Student: Which surface of the target does the binder cover?

Tutor: The target is a Knr4/Smi1-like domain-containing protein from Exiguobacterium. The binder, a 63-residue minibinder, lays two helices over a largely greasy helical face, with acidic loops at one end and the target's C-terminal tail at the other. All structures and binding effects here are computational predictions, not experimental measurements.

Student: Here is the target: MEHQIGLPGITEERLQEVETELGFSLPSELRTYFKKENKFEAGEWQFHPIKDEQYIKRTWEDVVHVNSTDAEDYPDGFFRIAADGSGDELGYLLPDTETIVLWDHEEQELFPVAPTLVVFLEQEQQLLESAMQAEDFLQTVIETGTVYGLSKLKQSG

And the starting binder: MSKSEERRLRKFFEKKKDKLLPLYEEVYSSDYGISKEELEDEFFEEMFETIEKKRRKRERRKR

The two are predicted to dock like this:
């Protein structure tokens, strides 16, 4: 099945170079995902990649770049790992390297969303599946003309 | 449903609103005049309730 834009996983040596640039060790779960695939995504979340010279056009806005360029726009200690295109960011609030936090760009606040990255990714997959099922249910109601299948539909008198 | 889940679901349906809201409107009666804002609010509530209903059904199967 066609999927959008997986790049090769990152070597251990390259990850260590990135950690030297960042000045800290990457969270271990994040390292695991980078070793499988660079520039990966989950639902609407696009993870900031590791810069890869063989794919520079797709990786030039890498995790080091994004965390240094706009750092003052975010709370101290927030290490950003993914964006959803709306202004929200996911990441860690260092030195905690396990809990995933979400930056709400509208309220300008961080809050925890999952105890680990893998739990977040599982939750996001389940949420996407549920949202798609709700979308499909609405479409079924319309196709069958069953106005009484929805909870809050108003009816002509 | 948690605050975080609701926020992420709103973004999902917000991106699909241009497609889905007209479909949702087709099943509404226009006899009583509903504002676009009210229709939109009801759309999101319906989607969230649909998701919660399916979660409750899933939880019953596990027990």
């Amino acid at each position: 099945m066609e999927h959008q834009i997986g790049l090769p996983g990152i070597t251990e040596e390259r990850l260590q170079e990135v950690e030297t640039e960042l000045g800290f060790s990457l969270p271990s779960e994040l390292r695991t995902y980078f070793k499988k695939e660079n520039k990966f995504e989950a639902g609407e979340w696009q993870f900031h990649p590791i810069k890869d010279e063989q794919y520079i056009k797709r990786t030039w806005e890498d995790v080091v770049h994004v965390n240094s360029t706009d750092a003052e726009d975010y709370p101290d200690g927030f290490f950003r790992i993914a964006a959803d295109g709306s202004g929200d960011e996911l990441g860690y609030l260092l030195p905690d390297t396990e809990t995933i936090v979400l930056w709400d760009h509208e309220e300008q606040e961080l809050f925890p969303v999952a105890p680990t990255l893998v739990v977040f990714l599982e939750q996001e997959q389940q949420l996407l599946e549920s949202a798609m099922q709700a979308e499909d249910f609405l479409q079924t109601v319309i196709e069958t003309g069953t106005v009484y299948g929805l909870s809050k539909l108003k009816q002509s008198g | 449903m948690s605050k975080s889940e609701e926020r992420r679901l709103r973004k999902f349906f917000e991106k699909k609103k241009d497609k889905l809201l007209p479909l949702y409107e087709e099943v509404y009666s226009s006899d009583y005049g509903i504002s676009k804002e009210e229709l939109e609010d009801e759309f999101f509530e319906e989607m969230f309730e649909t998701i919660e209903k399916k979660r409750r059904k899933r939880e019953r199967r596990k027990r």

Each round makes swaps in the incumbent, the best binder so far. Summarise what E42F with R58K does to binding.

Tutor: Predicted binding is greatly reduced. In the binder's second helix, Glu42 forms a salt bridge with target Lys154, while Arg58 grazes target Ser130 and Gln133. Phenylalanine cannot keep that bridge, which may matter, but the variant has no reliable pose to inspect. The starting design stays.

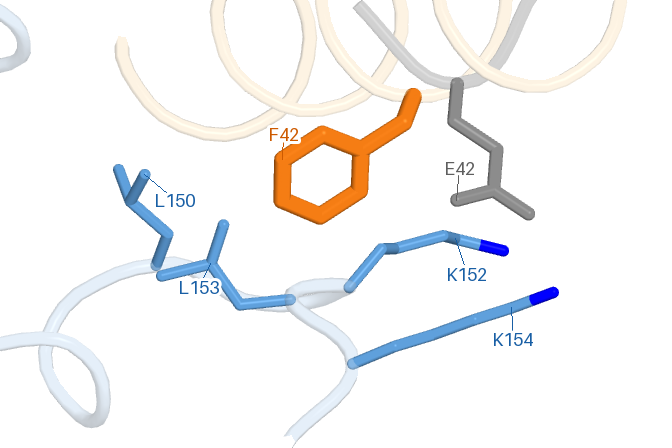
E42F, with the variant laid onto the earlier pose near target Lys152 and Lys154, shows the old side chain in gray, the new in orange and target residues in blue. Here and below, any dashes link polar atoms that lie close in one sampled model; the text goes by what most predictions agree on, which may be fewer bonds.

Student: Weaker or stronger with L20F and K53R?

Tutor: Neither, as modelled. Binder Leu20, in the first helix, rests against target Glu135; the larger phenylalanine also reaches Leu138, Gln139 and Ile142. Binder Arg53 hydrogen-bonds to target Ser151, which lysine only brushes. Contacts with target Glu44 and Phe137 disappear elsewhere, perhaps cancelling the gains. Neither swap is kept.

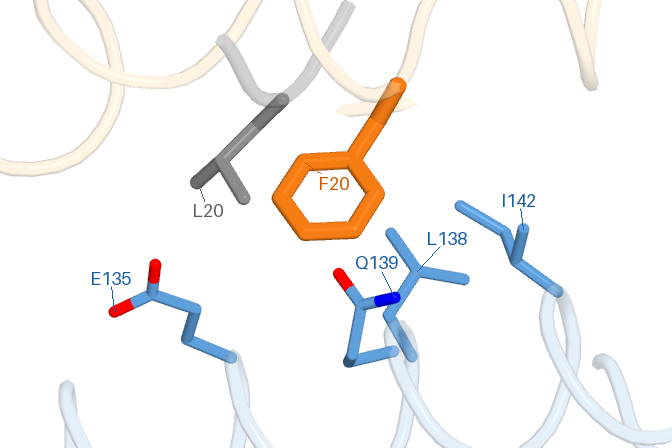
L20F is shown with target Glu135, Leu138, Gln139 and Ile142.

Student: Are Y24N, D31Y and I51F bad news for binding?

Tutor: Yes, very bad news in the prediction. Binder Tyr24 lies against target Leu138, loop residue Asp31 hydrogen-bonds to target Ser156, and binder Ile51 sits on target Ser130 and Ala134. Asparagine offers less greasy surface and phenylalanine might crowd the target helix, but without a credible pose the cause stays open.

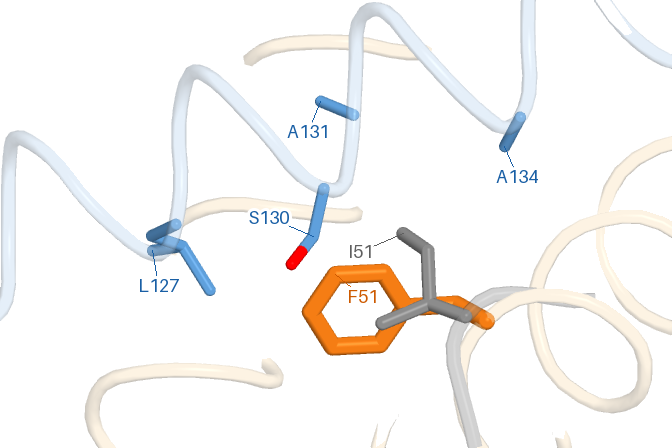
I51F, with the variant laid onto the earlier pose, is shown beside target Ser130 and Ala134.

Student: Do Y32S and E45K cost us anything?

Tutor: No, predicted binding holds. Binder Tyr32, in the loop, only skims target Gln155, and binder Glu45 pairs with target Lys152. Neither replacement makes a lasting contact, though binder Val27 gains target Val147. That salt bridge seems dispensable, as exposed ones often are. The incumbent stays.

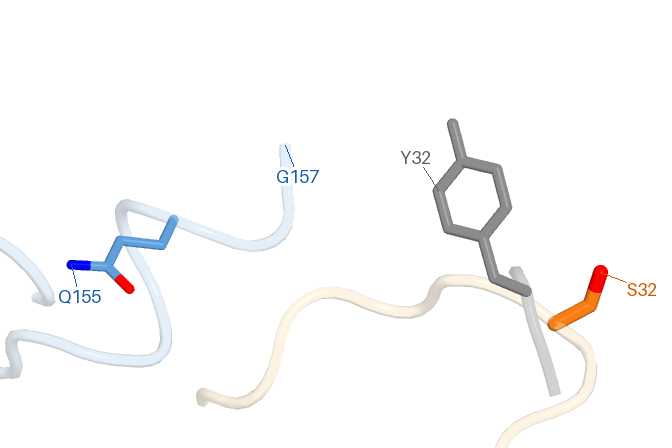
Y32S is shown near target Gln155 and Gly157.

Student: Summarise the effect of L9F, F13V and E45G.

Tutor: Reduced binding is predicted, in a different pose. Binder Phe9 still meets target Leu127, as leucine does, but Val13 loses the phenylalanine's contact with target Ala131, and Gly45 loses the bridge to target Lys152. Since that bridge seems expendable, I suspect the altered first-helix packing, or glycine's tendency to loosen a helix.

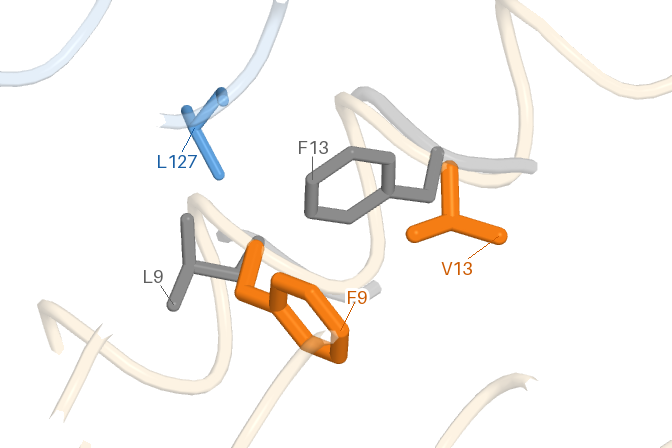
L9F and F13V are shown with target Leu127, the old binder laid onto the new pose.

Student: Weaker or stronger with I51V and K54Q?

Tutor: Stronger, by the prediction, and this becomes the incumbent. In the second helix, binder Val51 keeps target Ser130 but lets go of Ala134, while Gln54 lies on target Gln133 as lysine does. Binder Leu20 gains target Leu138, and binder Met47 loses target Ala134. A smaller side chain may let the helices settle better, but the contacts don't clearly explain the gain or assign it to either swap.

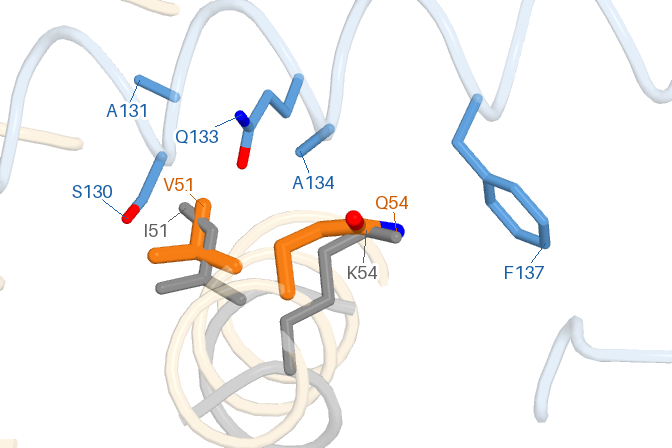
I51V and K54Q are shown with target Ser130, Gln133 and Ala134.

Student: Is it bad news to add F13L, Y24F and E46R?

Tutor: Yes, modelled binding falls sharply, with no dependable pose. Binder Phe13 and Tyr24 cover target Ala131 and Leu138. Binder Glu46 lies along target Leu150 and Ser151 and hydrogen-bonds to the backbone of Ser151 and Lys152. Arginine cannot accept hydrogen bonds as a carboxylate does, so it is a suspect, though not the only one.

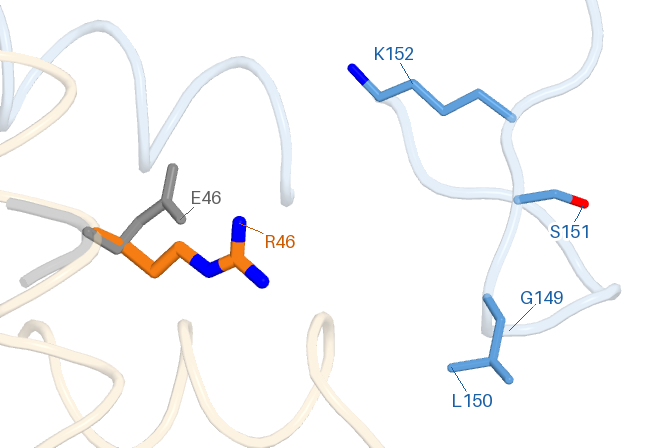
E46R is shown with target Leu150, Ser151 and Lys152.

Student: Do F12K, K16R and E46R cost us binding?

Tutor: Yes, some predicted binding is lost, and the pose shifts. Binder Phe12 covers target Leu128, Ala131 and Met132; lysine instead lies on Leu127 and Leu128 and bridges to Glu44 and Glu124. Binder Arg16 keeps the bridge to target Glu135 and adds Glu44. Binder Arg46 trades glutamate's contacts for target Ala134, Phe137 and the Gly149 backbone. Meanwhile, bridges from binder Arg7 to target Asp88 and binder Lys11 to target Asp84 break. The new pairings may not repay the displacement.

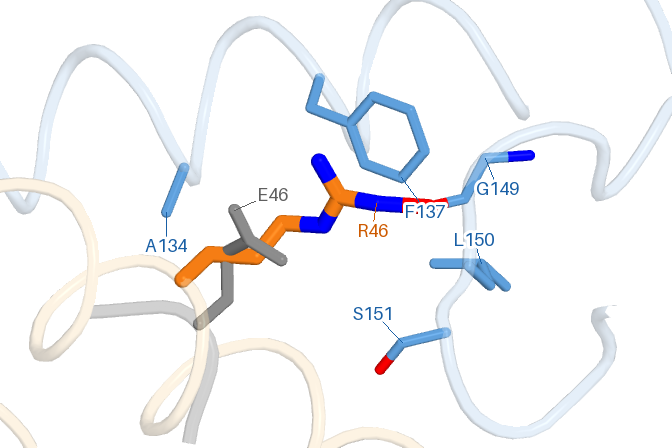
E46R is shown with target Ala134, Phe137 and Gly149, the old binder laid onto the new pose.

Student: Summarise the consequence of R8L with F12I.

Tutor: Much weaker binding is expected. Binder Leu8 keeps target Leu127 and adds Ala131, but forfeits arginine's bridge to Glu124. Binder Ile12 slides from phenylalanine's site toward target Ala134 and Glu135, and binder Lys11 loses its hydrogen bond to target Ser86. The shift suggests that the first helix has lost an anchor.

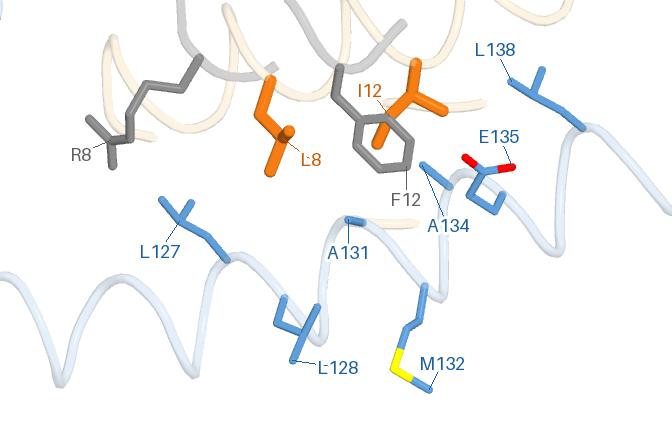
F12I and R8L are shown with target Leu127, Ala131, Ala134 and Glu135.

Student: Weaker or stronger with E26K, Y28F and E46R?

Tutor: Weaker, as computed. Binder Glu26 hardly reaches target Ile142, and lysine makes no stable contact. Binder Phe28 leans on target Lys154, which tyrosine only grazes. Binder Arg46 holds nothing steadily, so glutamate's grip on the target backbone is gone. That looks the likeliest cause, though it isn't isolated.

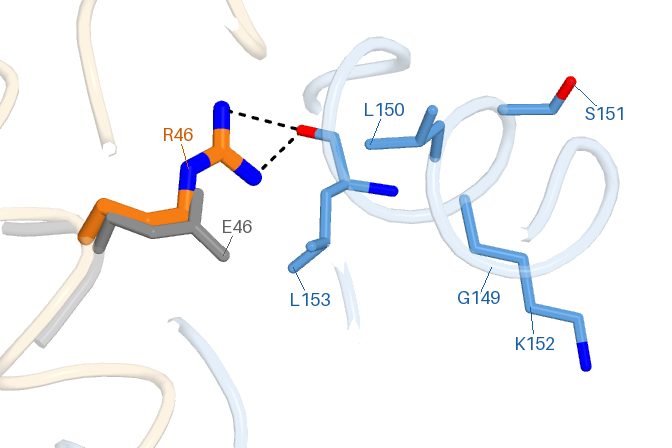
E46R is shown beside the target stretch from Gly149 to Leu153.

Student: Are K16F and E49V bad news?

Tutor: No, neither good nor bad in the model. Binder Phe16 still touches target Glu135 but without lysine's salt bridge, and Val49 drops glutamate's hydrogen bond to target Ser151. Near the binder's N-terminus, some contacts form and others break. Neither lost polar link appears essential, and the incumbent stays.

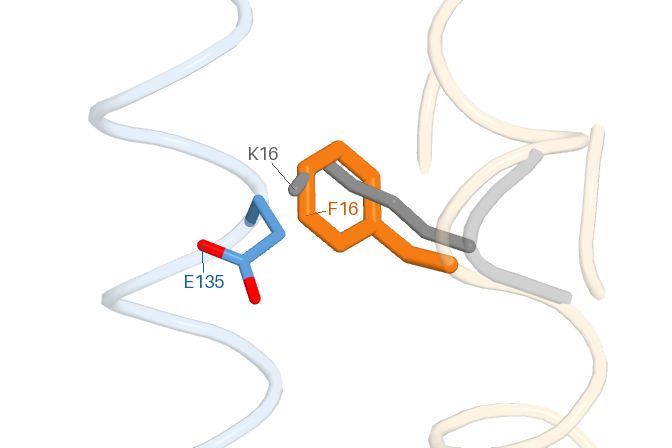
K16F is shown with target Glu135, the old binder laid onto the new pose.

Student: Is there a cost to F12I, S29I and E49T?

Tutor: Yes, a large predicted loss. Binder Ile12 touches target Leu127 and Leu128, giving up Ala131 and Met132. The pose moves, and binder Phe13 also leaves target Ala131. Binder Ile29 and Thr49 make no lasting contact, where serine skims the target's tail and glutamate bonds to target Ser151. Both F12I variants shift and fare badly, so a short, branched side chain may fit poorly there.

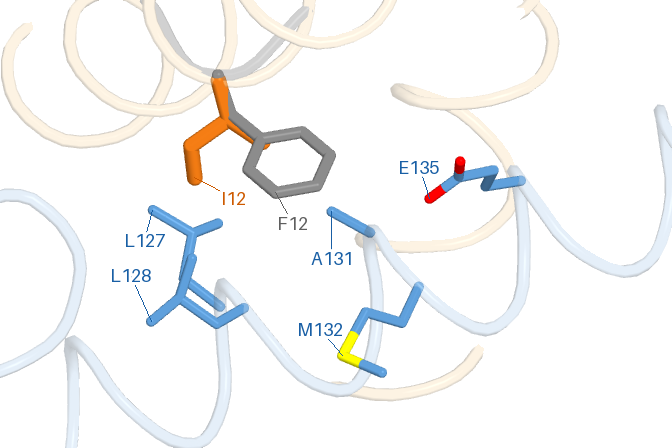
F12I is shown with target Leu127, Leu128, Ala131 and Met132.

Student: Summarise the effect of R7W, E42I and E45Q.

Tutor: Computed binding is greatly reduced. Binder Arg7 bridges to target Asp88 and Asp104, whereas tryptophan merely brushes Asp84 and Ser86. The pose shifts, and binder Lys11 loses target Asp84, Ser86 and Asp88. Binder Glu42 in this incumbent pairs with target Lys152, which Glu45 grazes; neither replacement holds on. Those acidic loops probably need a positive partner, though losing binder Glu42 may contribute.

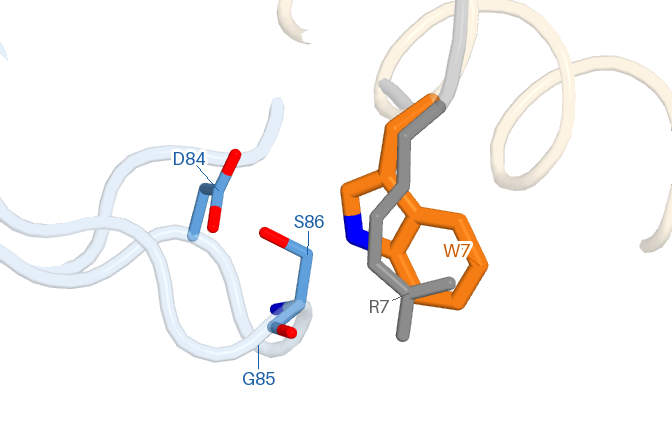
R7W is shown near target Asp84, Gly85 and Ser86, the old binder laid onto the new pose.

Student: Weaker or stronger with K16R and R58K?

Tutor: Neither, by the prediction. Binder Arg16 preserves the bridge to target Glu135. Binder Lys58 exchanges arginine's hydrogen bonds to target Ser130 and Gln133 for a bridge to Glu129. Both swaps conserve charge and seem tolerated, but neither is kept.

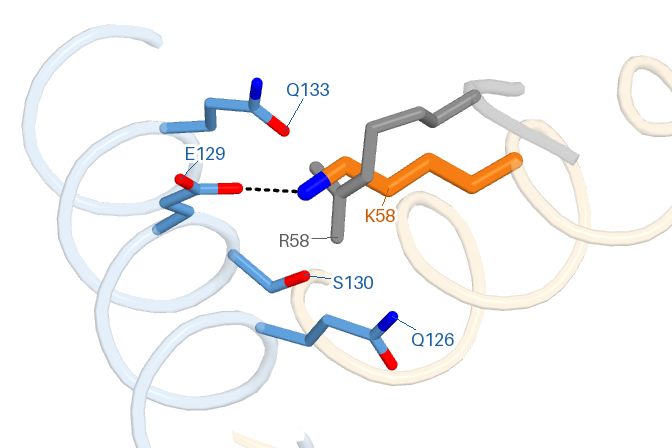
R58K is shown with target Glu129, Ser130 and Gln133.

Student: Are S30P and R60E bad news?

Tutor: No, predicted binding is about the same. Neither binder position, one in the loop and one near the end of the second helix, steadily touches the target before or after. That probably explains why such drastic chemistry matters so little. The incumbent stands.

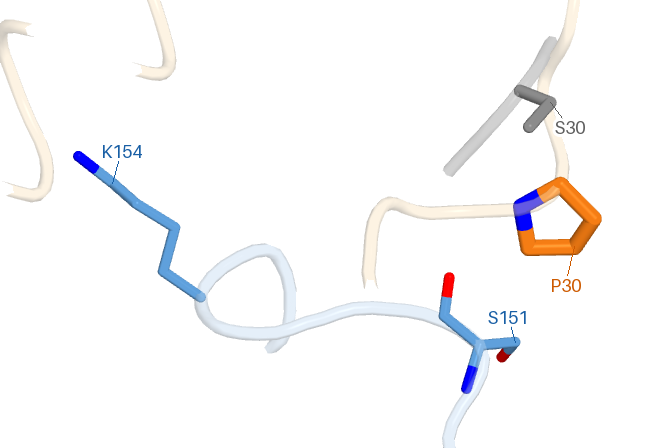
S30P is shown with target Ser151 and Lys154.

Student: Do E46G, M47Y and R58L cost us anything?

Tutor: Yes, a great deal of predicted binding, and no trustworthy pose emerges. Glycine removes the binder Glu46 side chain that holds the target backbone, tyrosine replaces flexible Met47 against target Leu138, and leucine cannot make Arg58's hydrogen bonds to target Ser130 and Gln133. Any of these could contribute.

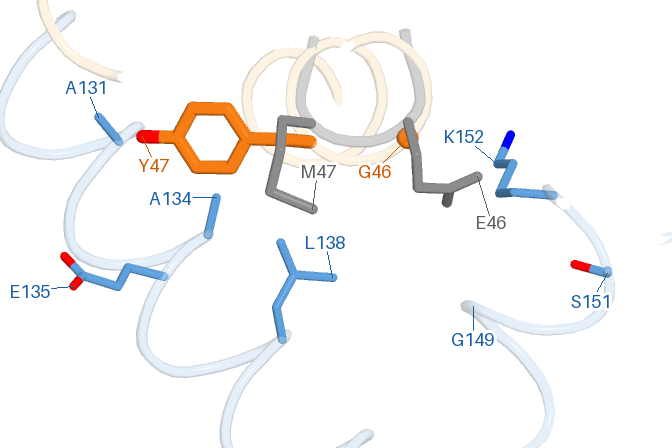
E46G and M47Y are shown with target Leu138, Ser151 and Lys152.

Student: Summarise what F12D with K53R does.

Tutor: Modelled binding is far weaker, without a convincing pose. Binder Lys53 only skims target Gly149 and Ser151, and arginine there seems tolerated alongside L20F. Suspicion falls on binder Asp12, which would put a short, negative side chain on the greasy patch at target Leu128, Ala131 and Met132, with target glutamates nearby.

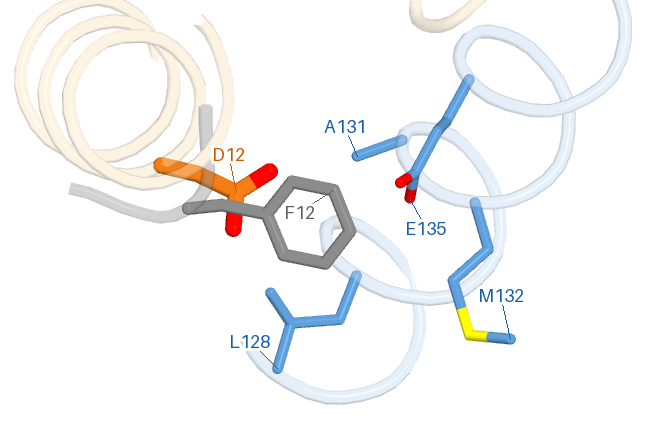
F12D is shown with target Leu128, Ala131, Met132 and Glu135.

Student: Weaker or stronger with F12K, T50I and K53R?

Tutor: Far stronger, as predicted, and it becomes the incumbent. Binder Lys12 gives up phenylalanine's contact with target Met132, but lays its carbon chain over Leu127, Leu128 and Ala131 while its charged tip pairs with Glu44 and Glu124. Binder Ile50 covers target Ala134 and Phe137 as threonine does, with a greasier side chain. Binder Arg53 just grazes target Phe137. Binder Arg8 also gains hydrogen bonds to target Gln123 and the Phe120 backbone.

Lys12 and Ile50 both look well suited, but neither is isolated. F12K also appears in a weaker variant with K16R and E46R, so its company seems to matter.

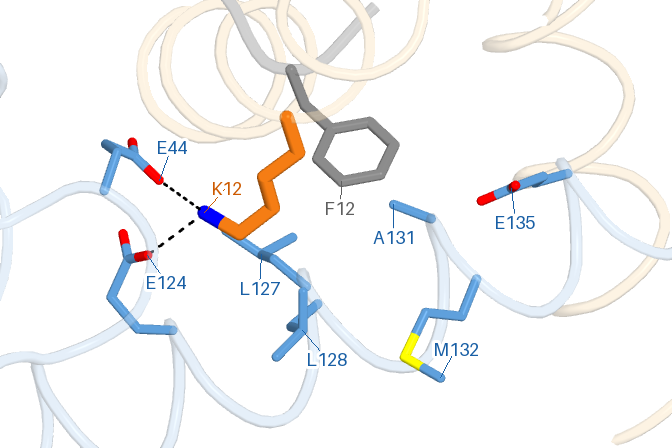
F12K is shown with target Glu44, Glu124, Leu127, Leu128 and Ala131.

Student: Which design is best overall?

Tutor: That one, carrying F12K, T50I, I51V, K53R and K54Q. Its predicted binding is far better than the start's, with a confidently modelled interface.

Its sequence is: MSKSEERRLRKKFEKKKDKLLPLYEEVYSSDYGISKEELEDEFFEEMFEIVERQRRKRERRKR

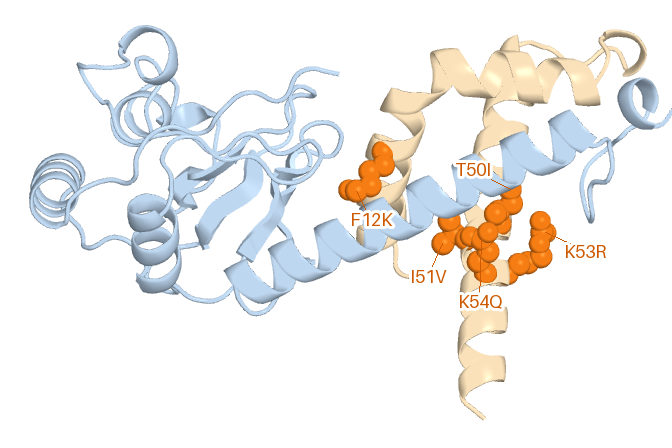
The final complex shows the target in pale blue, the binder in pale orange and the side chains that differ from the start as orange spheres.

Student: So what does this target want from a binder?

Tutor: The predictions favor long, positive side chains on the first helix: binder Arg7 and Lys11 for the target's acidic loops, and binder Arg8 and Lys12 to cross target Leu127 and reach Glu124. Along the target helix, they favor hydrophobic binder residues: Leu9 and Phe13 over target Ala131, Leu20 and Met47 on target Leu138, and Ile50 on target Ala134 and Phe137. Small Val51 and neutral Gln54 suit target Ser130 and Gln133. Binder Glu46, beside target Leu150, seems worth keeping, since every variant replacing it fares worse.

They disfavor variants that remove the charge at binder positions 7 or 8, put aspartate or isoleucine at 12, shrink Phe13, or replace Tyr24 or Glu42. These swaps all come in combinations, so each warning is an inference. Binder positions 16, 30, 32, 45, 49 and 60 appear more forgiving.